The target is the two-component response regulator ARR3 from Euphyllophyta, possibly a single domain of it.

Target sequence: MCCSRLLSSASMSAAGEELPETHVLAVDDSSVDRALVAHLLRRSKYRVTTVDSGRKALELLGVMLQERNVSMIITDFWMPEMTGFELLKEIKGSTELKEIPVVIMSSENVPNRISRCLEEGAEDFLIKPLQPSDVSRLCNRLFR

Starting minibinder sequence: NSAADIALAVRRFKRLIERHPELLEGNEEFVDELLDALYSFSMDEDFGNLVEAIERAMKKYGVSEEITKEALELLKEVRKEVKAEQ

Backbone model:
Amino acid sequence: MCCSRLLSSASMSAAGEELPETHVLAVDDSSVDRALVAHLLRRSKYRVTTVDSGRKALELLGVMLQERNVSMIITDFWMPEMTGFELLKEIKGSTELKEIPVVIMSSENVPNRISRCLEEGAEDFLIKPLQPSDVSRLCNRLFR
Amino acid sequence: NSAADIALAVRRFKRLIERHPELLEGNEEFVDELLDALYSFSMDEDFGNLVEAIERAMKKYGVSEEITKEALELLKEVRKEVKAEQ
Repeated sequence: MCCSRLLSSASMSAAGEELPETHVLAVDDSSVDRALVAHLLRRSKYRVTTVDSGRKALELLGVMLQERNVSMIITDFWMPEMTGFELLKEIKGSTELKEIPVVIMSSENVPNRISRCLEEGAEDFLIKPLQPSDVSRLCNRLFR
Repeated sequence: NSAADIALAVRRFKRLIERHPELLEGNEEFVDELLDALYSFSMDEDFGNLVEAIERAMKKYGVSEEITKEALELLKEVRKEVKAEQ
């Protein structure tokens, strides 16, 4: 993958410049799953902000619009009050937020649910718990 | 540890935390240390070191001996399941 510069540690040392920091907003109501996702992403040099609900995610995105520094949103599917699907629709329905890639996570592999998320504009759908290979796949998809 | 081994362990620790939510009283670093141990020490070849790392983390964050023993029993159960699938 000669074009995988976002994942290359050589671009951090060889160029003498750090890559632009990719900031991920991670949304998951489960504290263990939230910590796992953040841990994996930070090991891959992402800046990670976590919240425990879709409502808090939208509130944070509203504040961050002035800074426009969130590069990707990754959200659990099943959450109290606002599911990841409902969050996806809110984001993709916003003229200011719709360009931000949204990835859905779920502990269940349900093909109909996967198809619905992708049709509504989700960048990817991943099965929890996430693995290091899932993080590599996210980077490859964003690069292409 | 394989991705499947870690996934199994994470599911068991998730249930433990659900039974003892005080384990997370505003301290995501505790969970990070548990995960680092799972990524650092093989359940198959380094189990003693894994147990010691988890005990150290539990003690560092003030987890009671009773809850610590519960966590270690869950880890032993995970190890047995991992070995049974080999």

Every structure and binding effect described here is computed, not observed in an experiment.

## Mutant 1: p.Ala7Trp/p.Glu28Trp

Tryptophans replace the binder's small Ala7 in helix 1 and acidic Glu28 in helix 2. The starting design has no reliable placement on the target, so neither has known contacts. Relative to the start, the pair makes the predicted interaction weaker. The mutant cannot be placed either, which leaves the loss unexplained, and the start remains the working design.

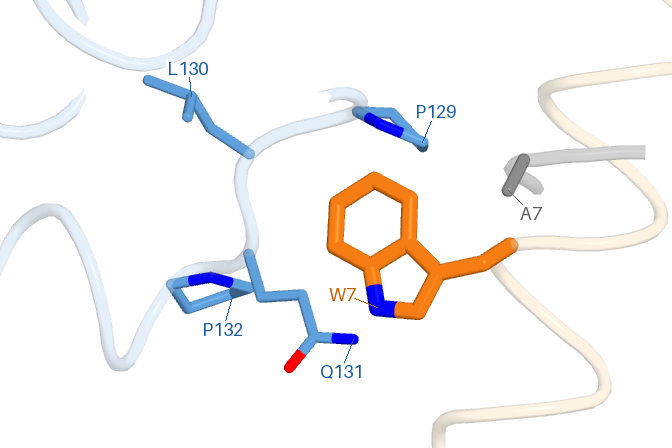
The p.Ala7Trp swap near target Pro129, Leu130, Gln131 and Pro132, with the old side chain gray, the new one orange and target residues blue. The close-ups each come from a single predicted structure, whose polar contacts are dashed; the text goes by what most predictions agree on, which may be fewer bonds.

## Mutant 2: p.Ile6Leu/p.Ile17Leu/p.Ser40Thr

Two isoleucines in helix 1 become leucines, and a serine in helix 2 becomes threonine, again with no known contacts beforehand. In terms of predicted binding, the trio is an improvement, and it becomes the working design.

The binder now has a definite placement. Its Leu17 rests against target Val32, its Leu6 grazes target Gln131, and its Thr40 makes no lasting contact. Leucine suits a helix better than the β-branched isoleucine and may fit the valine well, but the three swaps cannot be judged separately.

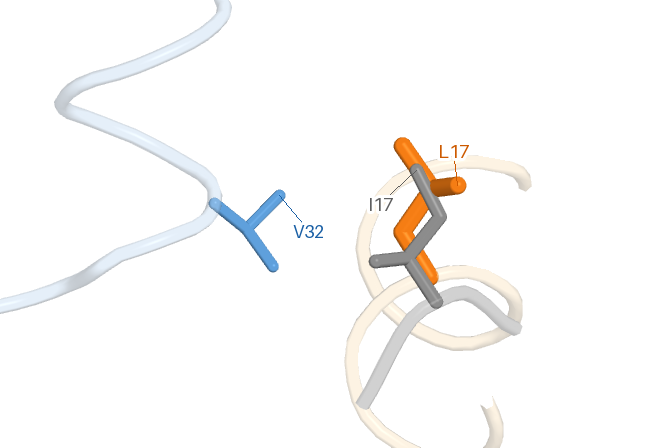
The p.Ile17Leu swap beside target Val32, with the old binder superposed on the new placement.

## Mutant 3: p.Asn1Met/p.Lys14Ala/p.Leu24Tyr

Binder Asn1 has no stable partner on the target. Lys14, in helix 1, lies against target Val32 and Asp33 and forms a salt bridge with the latter, while the binder's loop residue Leu24 touches target Ser31 and Val32. Modelled binding deteriorates after these swaps, and they are dropped. The mutant has no reliable placement. Losing the salt bridge is a plausible cause, though the other swaps may contribute.

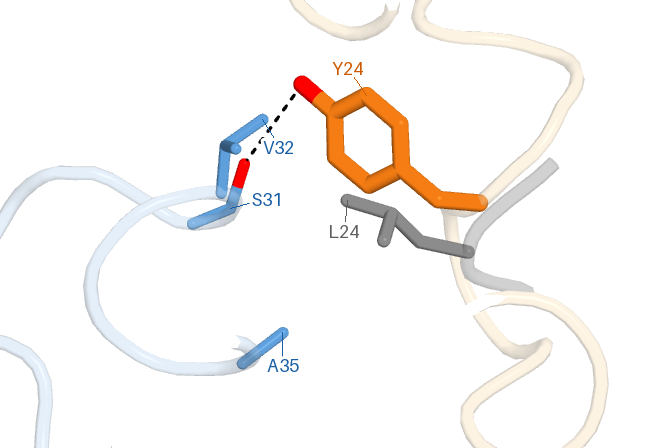
The p.Leu24Tyr swap with target Ser31, Val32 and Ala35.

## Mutant 4: p.Lys14Glu/p.Glu18Leu

This pair reverses the charge of the salt-bridging Lys14 and makes Glu18, a helix 1 residue that brushes target Ser30 and Val32, hydrophobic. When it is introduced, the predicted complex is weaker, so the working design stands. Placement is again uncertain. A glutamate facing target Asp33 would likely turn attraction into repulsion, although Leu18 could also matter.

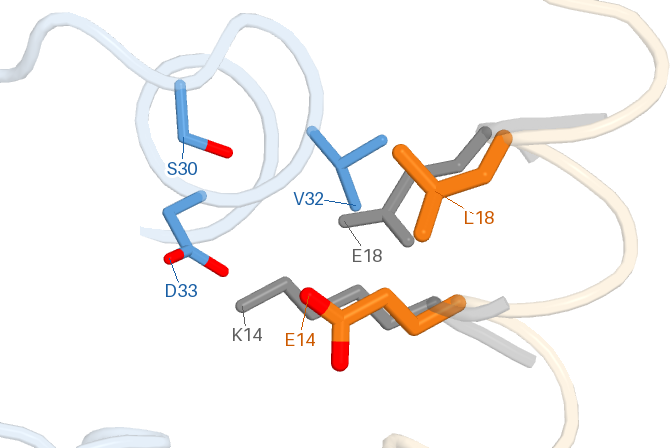
The p.Lys14Glu/p.Glu18Leu swaps with target Ser30, Val32 and Asp33.

## Mutant 5: p.Ala3Phe/p.Glu18Tyr

Aromatic rings replace two lightly engaged helix 1 residues: Ala3, which skims target Gln131, and Glu18, by target Ser30 and Val32. The binder bearing them is expected to stick about as well as the working design, and neither is kept.

Binder Phe3 lies against target Pro129 and Gln131, while Tyr18 hydrogen-bonds to target Ser30 and leans on target Val32. New contacts alone evidently do not guarantee a predicted gain.

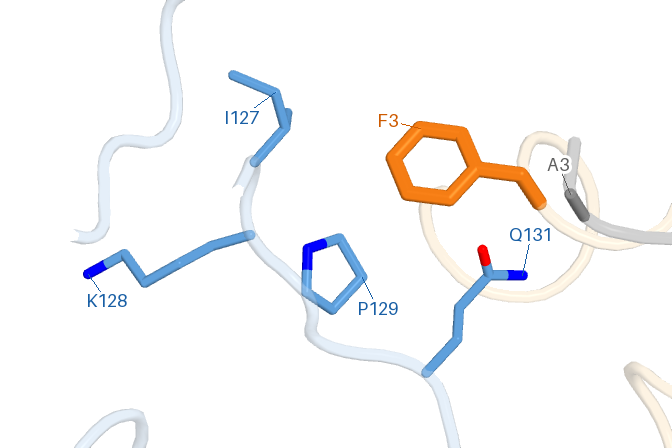
The p.Ala3Phe swap with target Ile127, Lys128, Pro129 and Gln131.

## Mutant 6: p.Met43Gly

Met43 sits in a binder loop, without lasting target contact. Per the model, changing it to glycine probably enhances recognition of the target, and the swap is carried forward.

Gly43 makes no contact either, but the interface shifts. The backbone of binder Ala3 gains a hydrogen bond to target Gln131, and binder Arg11 meets target Pro129. Binder Tyr39 loses its contact with target Pro132 and its hydrogen bond to the backbone of target Leu130. Glycine allows unusual backbone angles, which may let the loop reseat the helices.

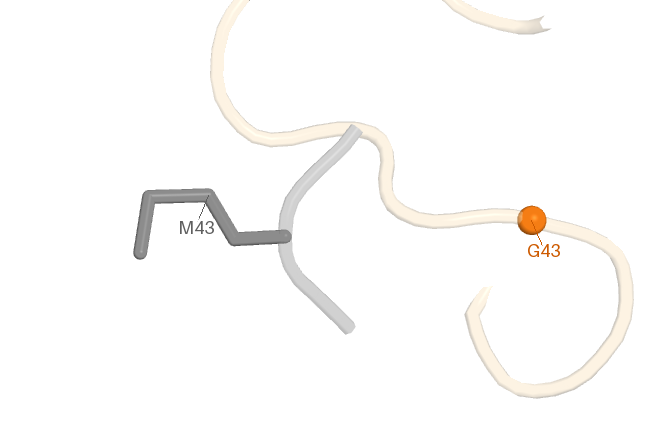
The p.Met43Gly swap, with the old binder superposed on the new placement and no target residue nearby.

## Mutant 7: p.Leu24Tyr/p.Val31Ala

Binder Leu24 now touches only target Val32, and Val31 in helix 2 has no steady partner. Relative to the working design, these swaps make the predicted interaction stronger, and both are kept.

Tyr24 spreads over target Ser31, Val32 and Ala35 and hydrogen-bonds to the serine. A ring with a polar tip seems well suited to this partly nonpolar patch, though Ala31 may share the credit. Tyr24 was also in mutant 3, which suggests that the trouble there came from its companions.

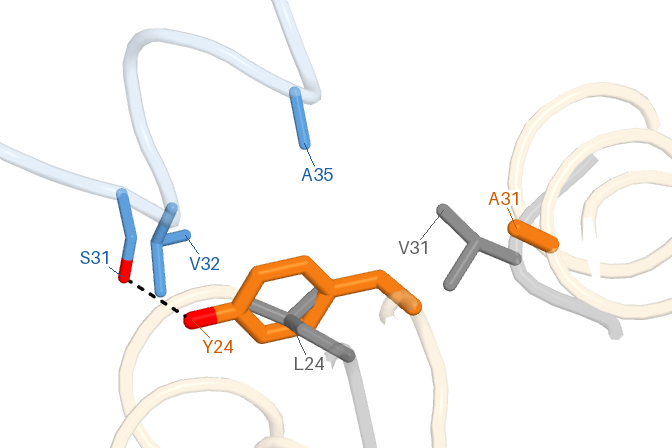
The p.Leu24Tyr/p.Val31Ala swaps with target Ser31, Val32 and Ala35.

## Mutant 8: p.Asn1Met

The binder's polar first residue, which does not engage the target, becomes hydrophobic. In terms of computed binding, this is a large step backward, and it is discarded. Met1 also makes no lasting contact, so the contacts offer no explanation.

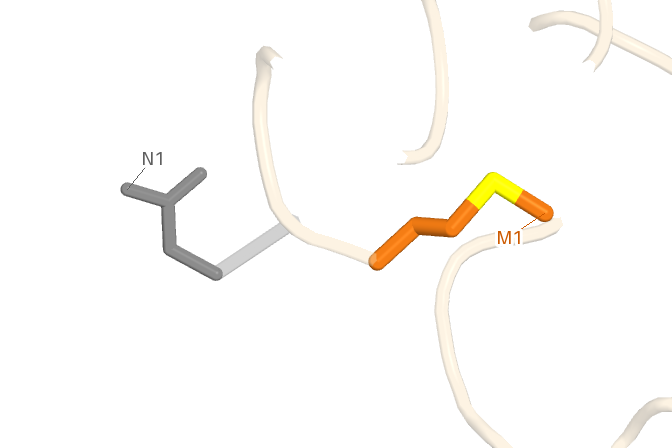
The p.Asn1Met swap, with the old binder overlaid on the new placement and no target residue in range.

## Mutant 9: p.Asn1Met/p.Ala3Lys

The same terminal swap is paired with a lysine at binder Ala3, whose backbone hydrogen-bonds to target Gln131. Predicted binding deteriorates sharply, and neither swap is kept.

Lys3 retains that bond and also presses against the glutamine, while binder Tyr39 regains its bond to the backbone of target Leu130. These gains do not explain a loss. Since Met1 alone also fares badly, the lysine cannot be singled out.

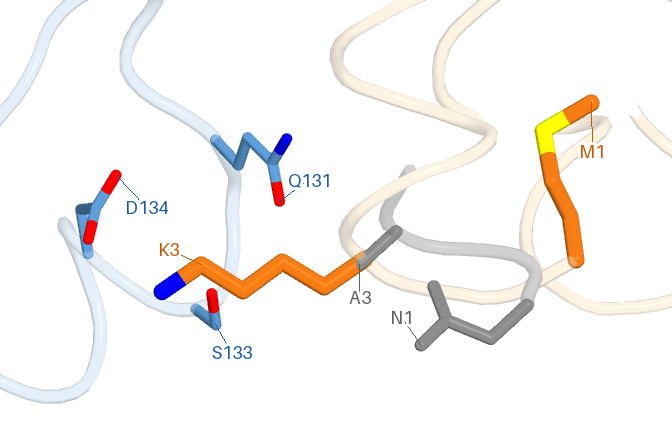
The p.Asn1Met/p.Ala3Lys swaps with target Gln131, Ser133 and Asp134.

## Mutant 10: p.Ser42Tyr

Ser42, a small binder loop residue with no stable target contact, becomes a bulky aromatic. When this swap is introduced, the modelled complex is much weaker, and serine stays.

Tyr42 finds no partner. Elsewhere, binder Val10 meets target Leu36, and binder Tyr39 and Thr40 engage target Arg43, the threonine by a hydrogen bond. The loop may accommodate a ring poorly, but the contacts do not establish this.

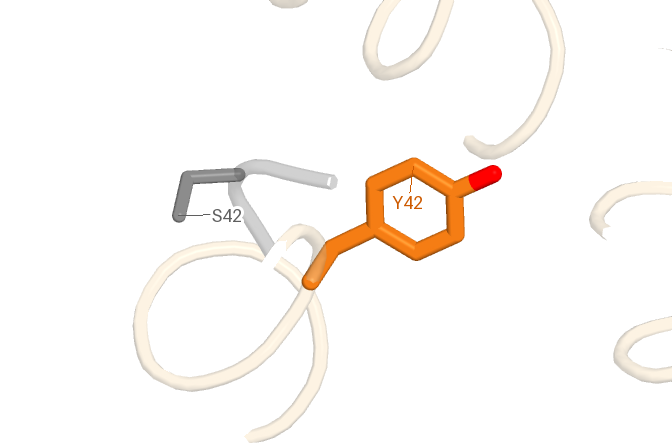
The p.Ser42Tyr swap, with the old binder superposed on the new placement and no target residue nearby.

## Mutant 11: p.Ser42Tyr/p.Ile54Leu

The loop tyrosine comes with a conservative swap in helix 3, and neither original residue holds on to the target. This binder is predicted to stick far worse than the working design and is set aside. The new residues stay out of the interface, although binder Tyr39 recovers its bond to the backbone of target Leu130. Leu54 apparently does not offset the tyrosine.

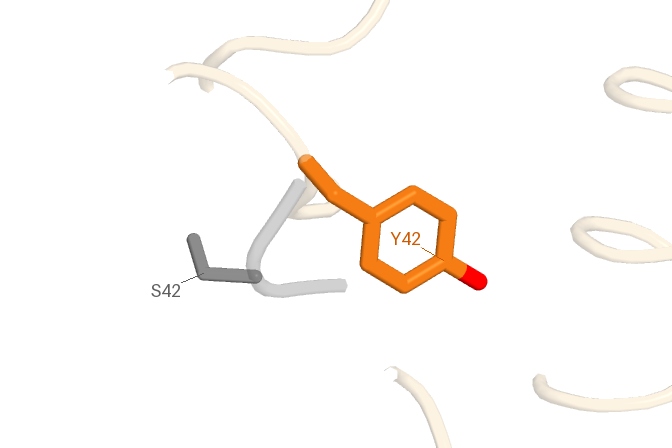
The p.Ser42Tyr swap, with no target residue close enough to show.

## Mutant 12: p.Glu65Pro/p.Lys69Ala

Two charged residues in binder helix 4, neither in lasting contact with the target, become nonpolar. Per the model, this probably leaves recognition intact, and the working design is unchanged. Pro65 and Ala69 are likewise uninvolved in the interface, which may be why they are tolerated.

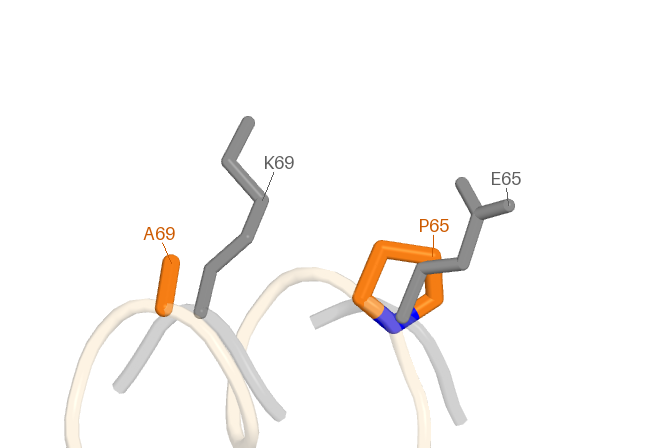
The p.Glu65Pro/p.Lys69Ala swaps, with no target residue in range.

## Mutant 13: p.Asn1Met/p.Leu74Ile

The terminal methionine is combined with a swap in helix 4. Neither Asn1 nor Leu74 has a steady target partner. Relative to the working design, the pair makes the computed interaction stronger, and both swaps are carried forward.

The new residues remain outside the interface, but binder Asp32 gains a salt bridge with target Arg42. Met1 alone was strongly unfavorable in the same background, so Ile74 seems to make the difference, perhaps by adjusting how the helices pack.

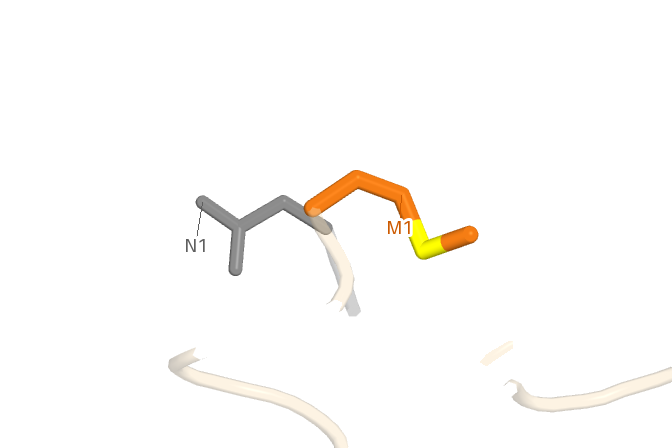
The p.Asn1Met swap, with no target residue close enough to show.

## Mutant 14: p.Arg11Asn/p.Tyr39Phe

Arg11 in helix 1 leans on target Pro129. Tyr39 in helix 2 now nestles against target His39, Leu40 and Pro132. In terms of predicted binding, replacing both is a major step backward, and the pair is rejected.

Asn11 keeps its proline contact, but Phe39 holds only target His39 and Leu40. Binder Lys14 adds packing against target Asp33, while binder Asp32 loses its bridge to target Arg42. The tyrosine hydroxyl may help position helix 2, although shortening residue 11 could equally be responsible.

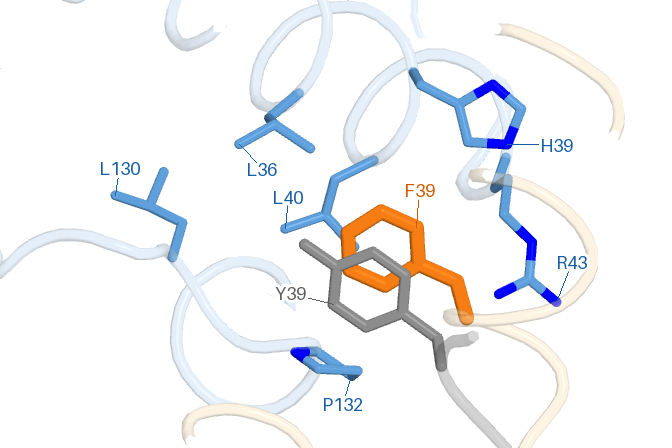
The p.Tyr39Phe swap among target Leu36, His39, Leu40, Arg43, Leu130 and Pro132.

## Mutant 15: p.Ser42Tyr

Binder Ser42, still without a target partner, becomes tyrosine in the updated working design. Modelled binding deteriorates greatly, and the swap is dropped.

Tyr42 makes no lasting contact. Binder Lys14 adds packing against target Asp33, but binder Asp32 loses both its hydrogen bond to target His39 and its bridge to target Arg42. The rearrangements differ among the Tyr42 mutants, which suggests a general disturbance of the binder's seating.

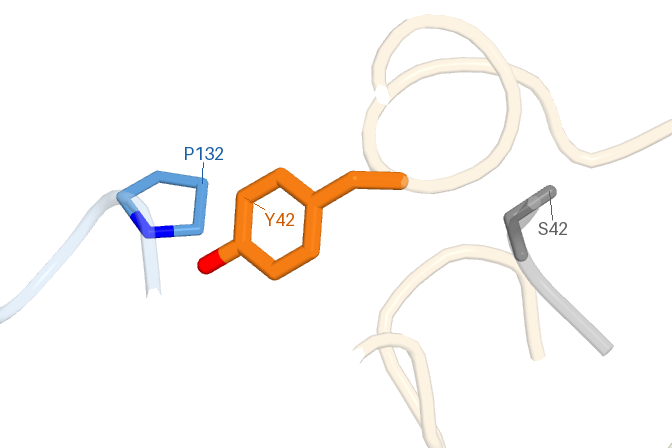
The p.Ser42Tyr swap near target Pro132, with the old binder overlaid on the new placement.

## Mutant 16: p.Lys14Ala/p.Ile54Leu/p.Glu65Pro

Of these binder residues, only Lys14 engages the target, lying across its Val32 and pairing with its Asp33. When the swaps are introduced, the predicted complex is far weaker, and none is kept. The mutant cannot be reliably placed. That holds for every mutant lacking Lys14, which implicates the lysine, though it has not been changed alone.

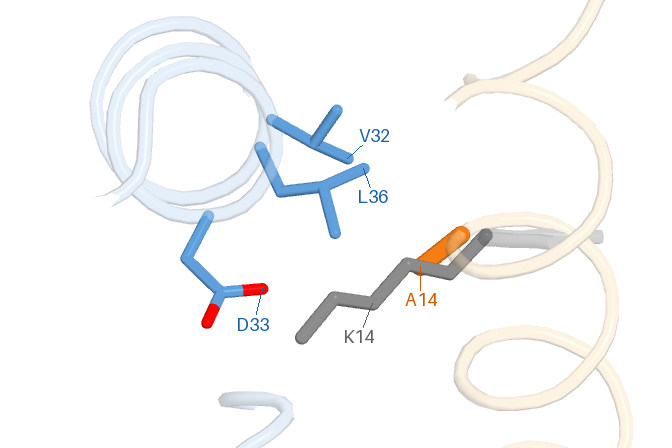
The p.Lys14Ala swap with target Val32, Asp33 and Leu36.

## Mutant 17: p.Ala9Ile

Ala9 belongs to binder helix 1 but makes no sustained target contact. The binder bearing isoleucine here is expected to stick much worse than the working design, so alanine stays.

Ile9 also has no target partner. Binder Lys14 again adds packing against target Asp33, and the bridge from binder Asp32 to target Arg42 disappears. A larger, β-branched side chain may shift the helices enough to disturb distant contacts.

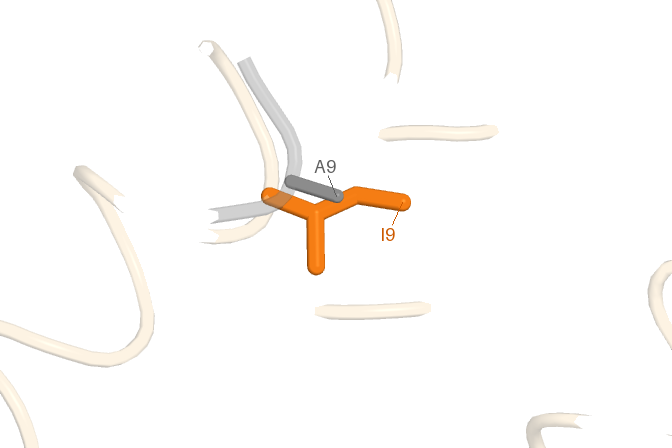
The p.Ala9Ile swap, with no target residue nearby.

## Mutant 18: p.Tyr24Phe/p.Glu25Asp

Binder Tyr24, which covers target Ser31, Val32 and Ala35 and hydrogen-bonds to the serine, loses its hydroxyl. Its loop neighbor Glu25, which grazes the same serine, is shortened. Per the model, this probably impairs recognition severely, and both swaps are discarded.

Phe24 covers the same patch without the hydrogen bond, and Asp25 has no steady contact. Binder Lys14 gains packing against target Asp33, but binder Ala3 loses its bond to target Gln131, and binder Asp32 its bridge to target Arg42. The hydroxyl may anchor the loop, though the shorter acid may also cost something.

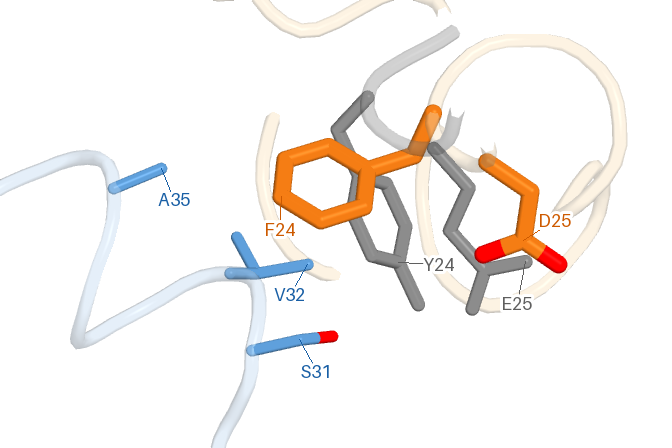
The p.Tyr24Phe/p.Glu25Asp swaps by target Ser31, Val32 and Ala35, with the old binder superposed on the new placement.

## Mutant 19: p.Glu25Asn/p.Ser42Tyr

Two binder loops change: Glu25 only brushes target Ser31, and Ser42 has no regular partner. Relative to the working design, the pair makes the predicted interaction far weaker, and it is dropped. No reliable placement emerges. Tyr42 is strongly unfavorable by itself, so the effect of Asn25 remains unknown.

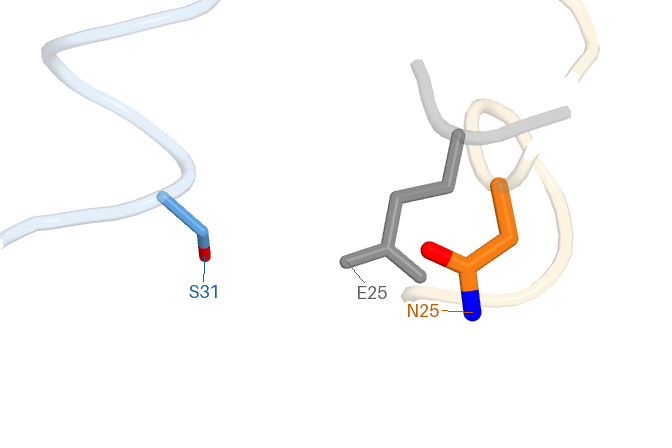
The p.Glu25Asn swap near target Ser31, with the mutant superposed on the earlier design's placement.

## The best design and what the target favors

Mutant 13 is the best design overall. It carries p.Asn1Met/p.Ile6Leu/p.Ile17Leu/p.Leu24Tyr/p.Val31Ala/p.Ser40Thr/p.Met43Gly/p.Leu74Ile and is predicted to bind far better than the start, through a confidently modelled interface.

Final sequence: MSAADLALAVRRFKRLLERHPELYEGNEEFADELLDALYTFSGDEDFGNLVEAIERAMKKYGVSEEITKEALEILKEVRKEVKAEQ

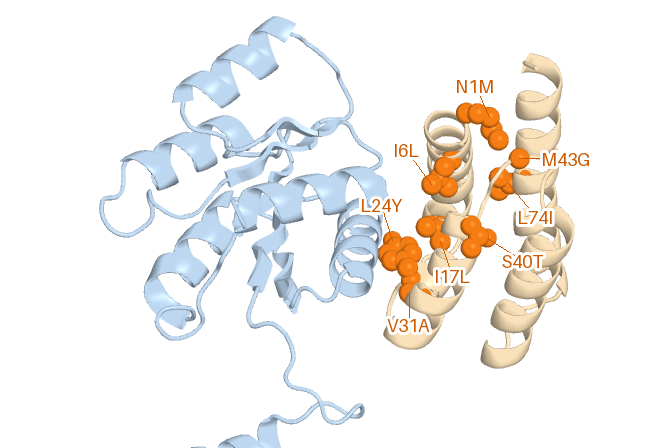
The whole final complex, with the target pale blue, the binder pale orange and side chains that differ from the start as orange spheres.

The predictions favor a binder that surrounds target Val32 with nonpolar surface and satisfies the polar groups beside it. Binder Leu17, the Tyr24 ring and the side chains of Lys14 and Glu18 supply the cover. Position 14 appears to need a long, positive side chain for target Asp33, and position 24 a ring that can hydrogen-bond to target Ser31. Earlier in helix 1, binder Val10 and Arg11 rest on target Pro129, and the Ala3 backbone bonds to target Gln131.

Along helix 2, the favored design combines acids with large hydrophobic residues. Binder Asp32 and Asp36 form salt bridges with target Arg42 and Arg43, respectively, and both hydrogen-bond to target His39, while binder Glu28 lies against target Arg42. Binder Leu35 covers target Leu36 and His39, and binder Tyr39 meets target His39, Leu40 and Pro132. Binder positions 10, 32, 35 and 36 are never swapped, so their roles rest on modelled contacts alone.

Away from the interface, the predictions favor glycine at binder position 43 and, alongside Met1, isoleucine at 74. They disfavor tyrosine at 42, isoleucine at 9, Met1 without Ile74, and combinations that remove Lys14 or the hydroxyl of Tyr24 or Tyr39. Several large predicted losses coincide with breaking the bridge between binder Asp32 and target Arg42, so that contact is worth checking even after a distant swap.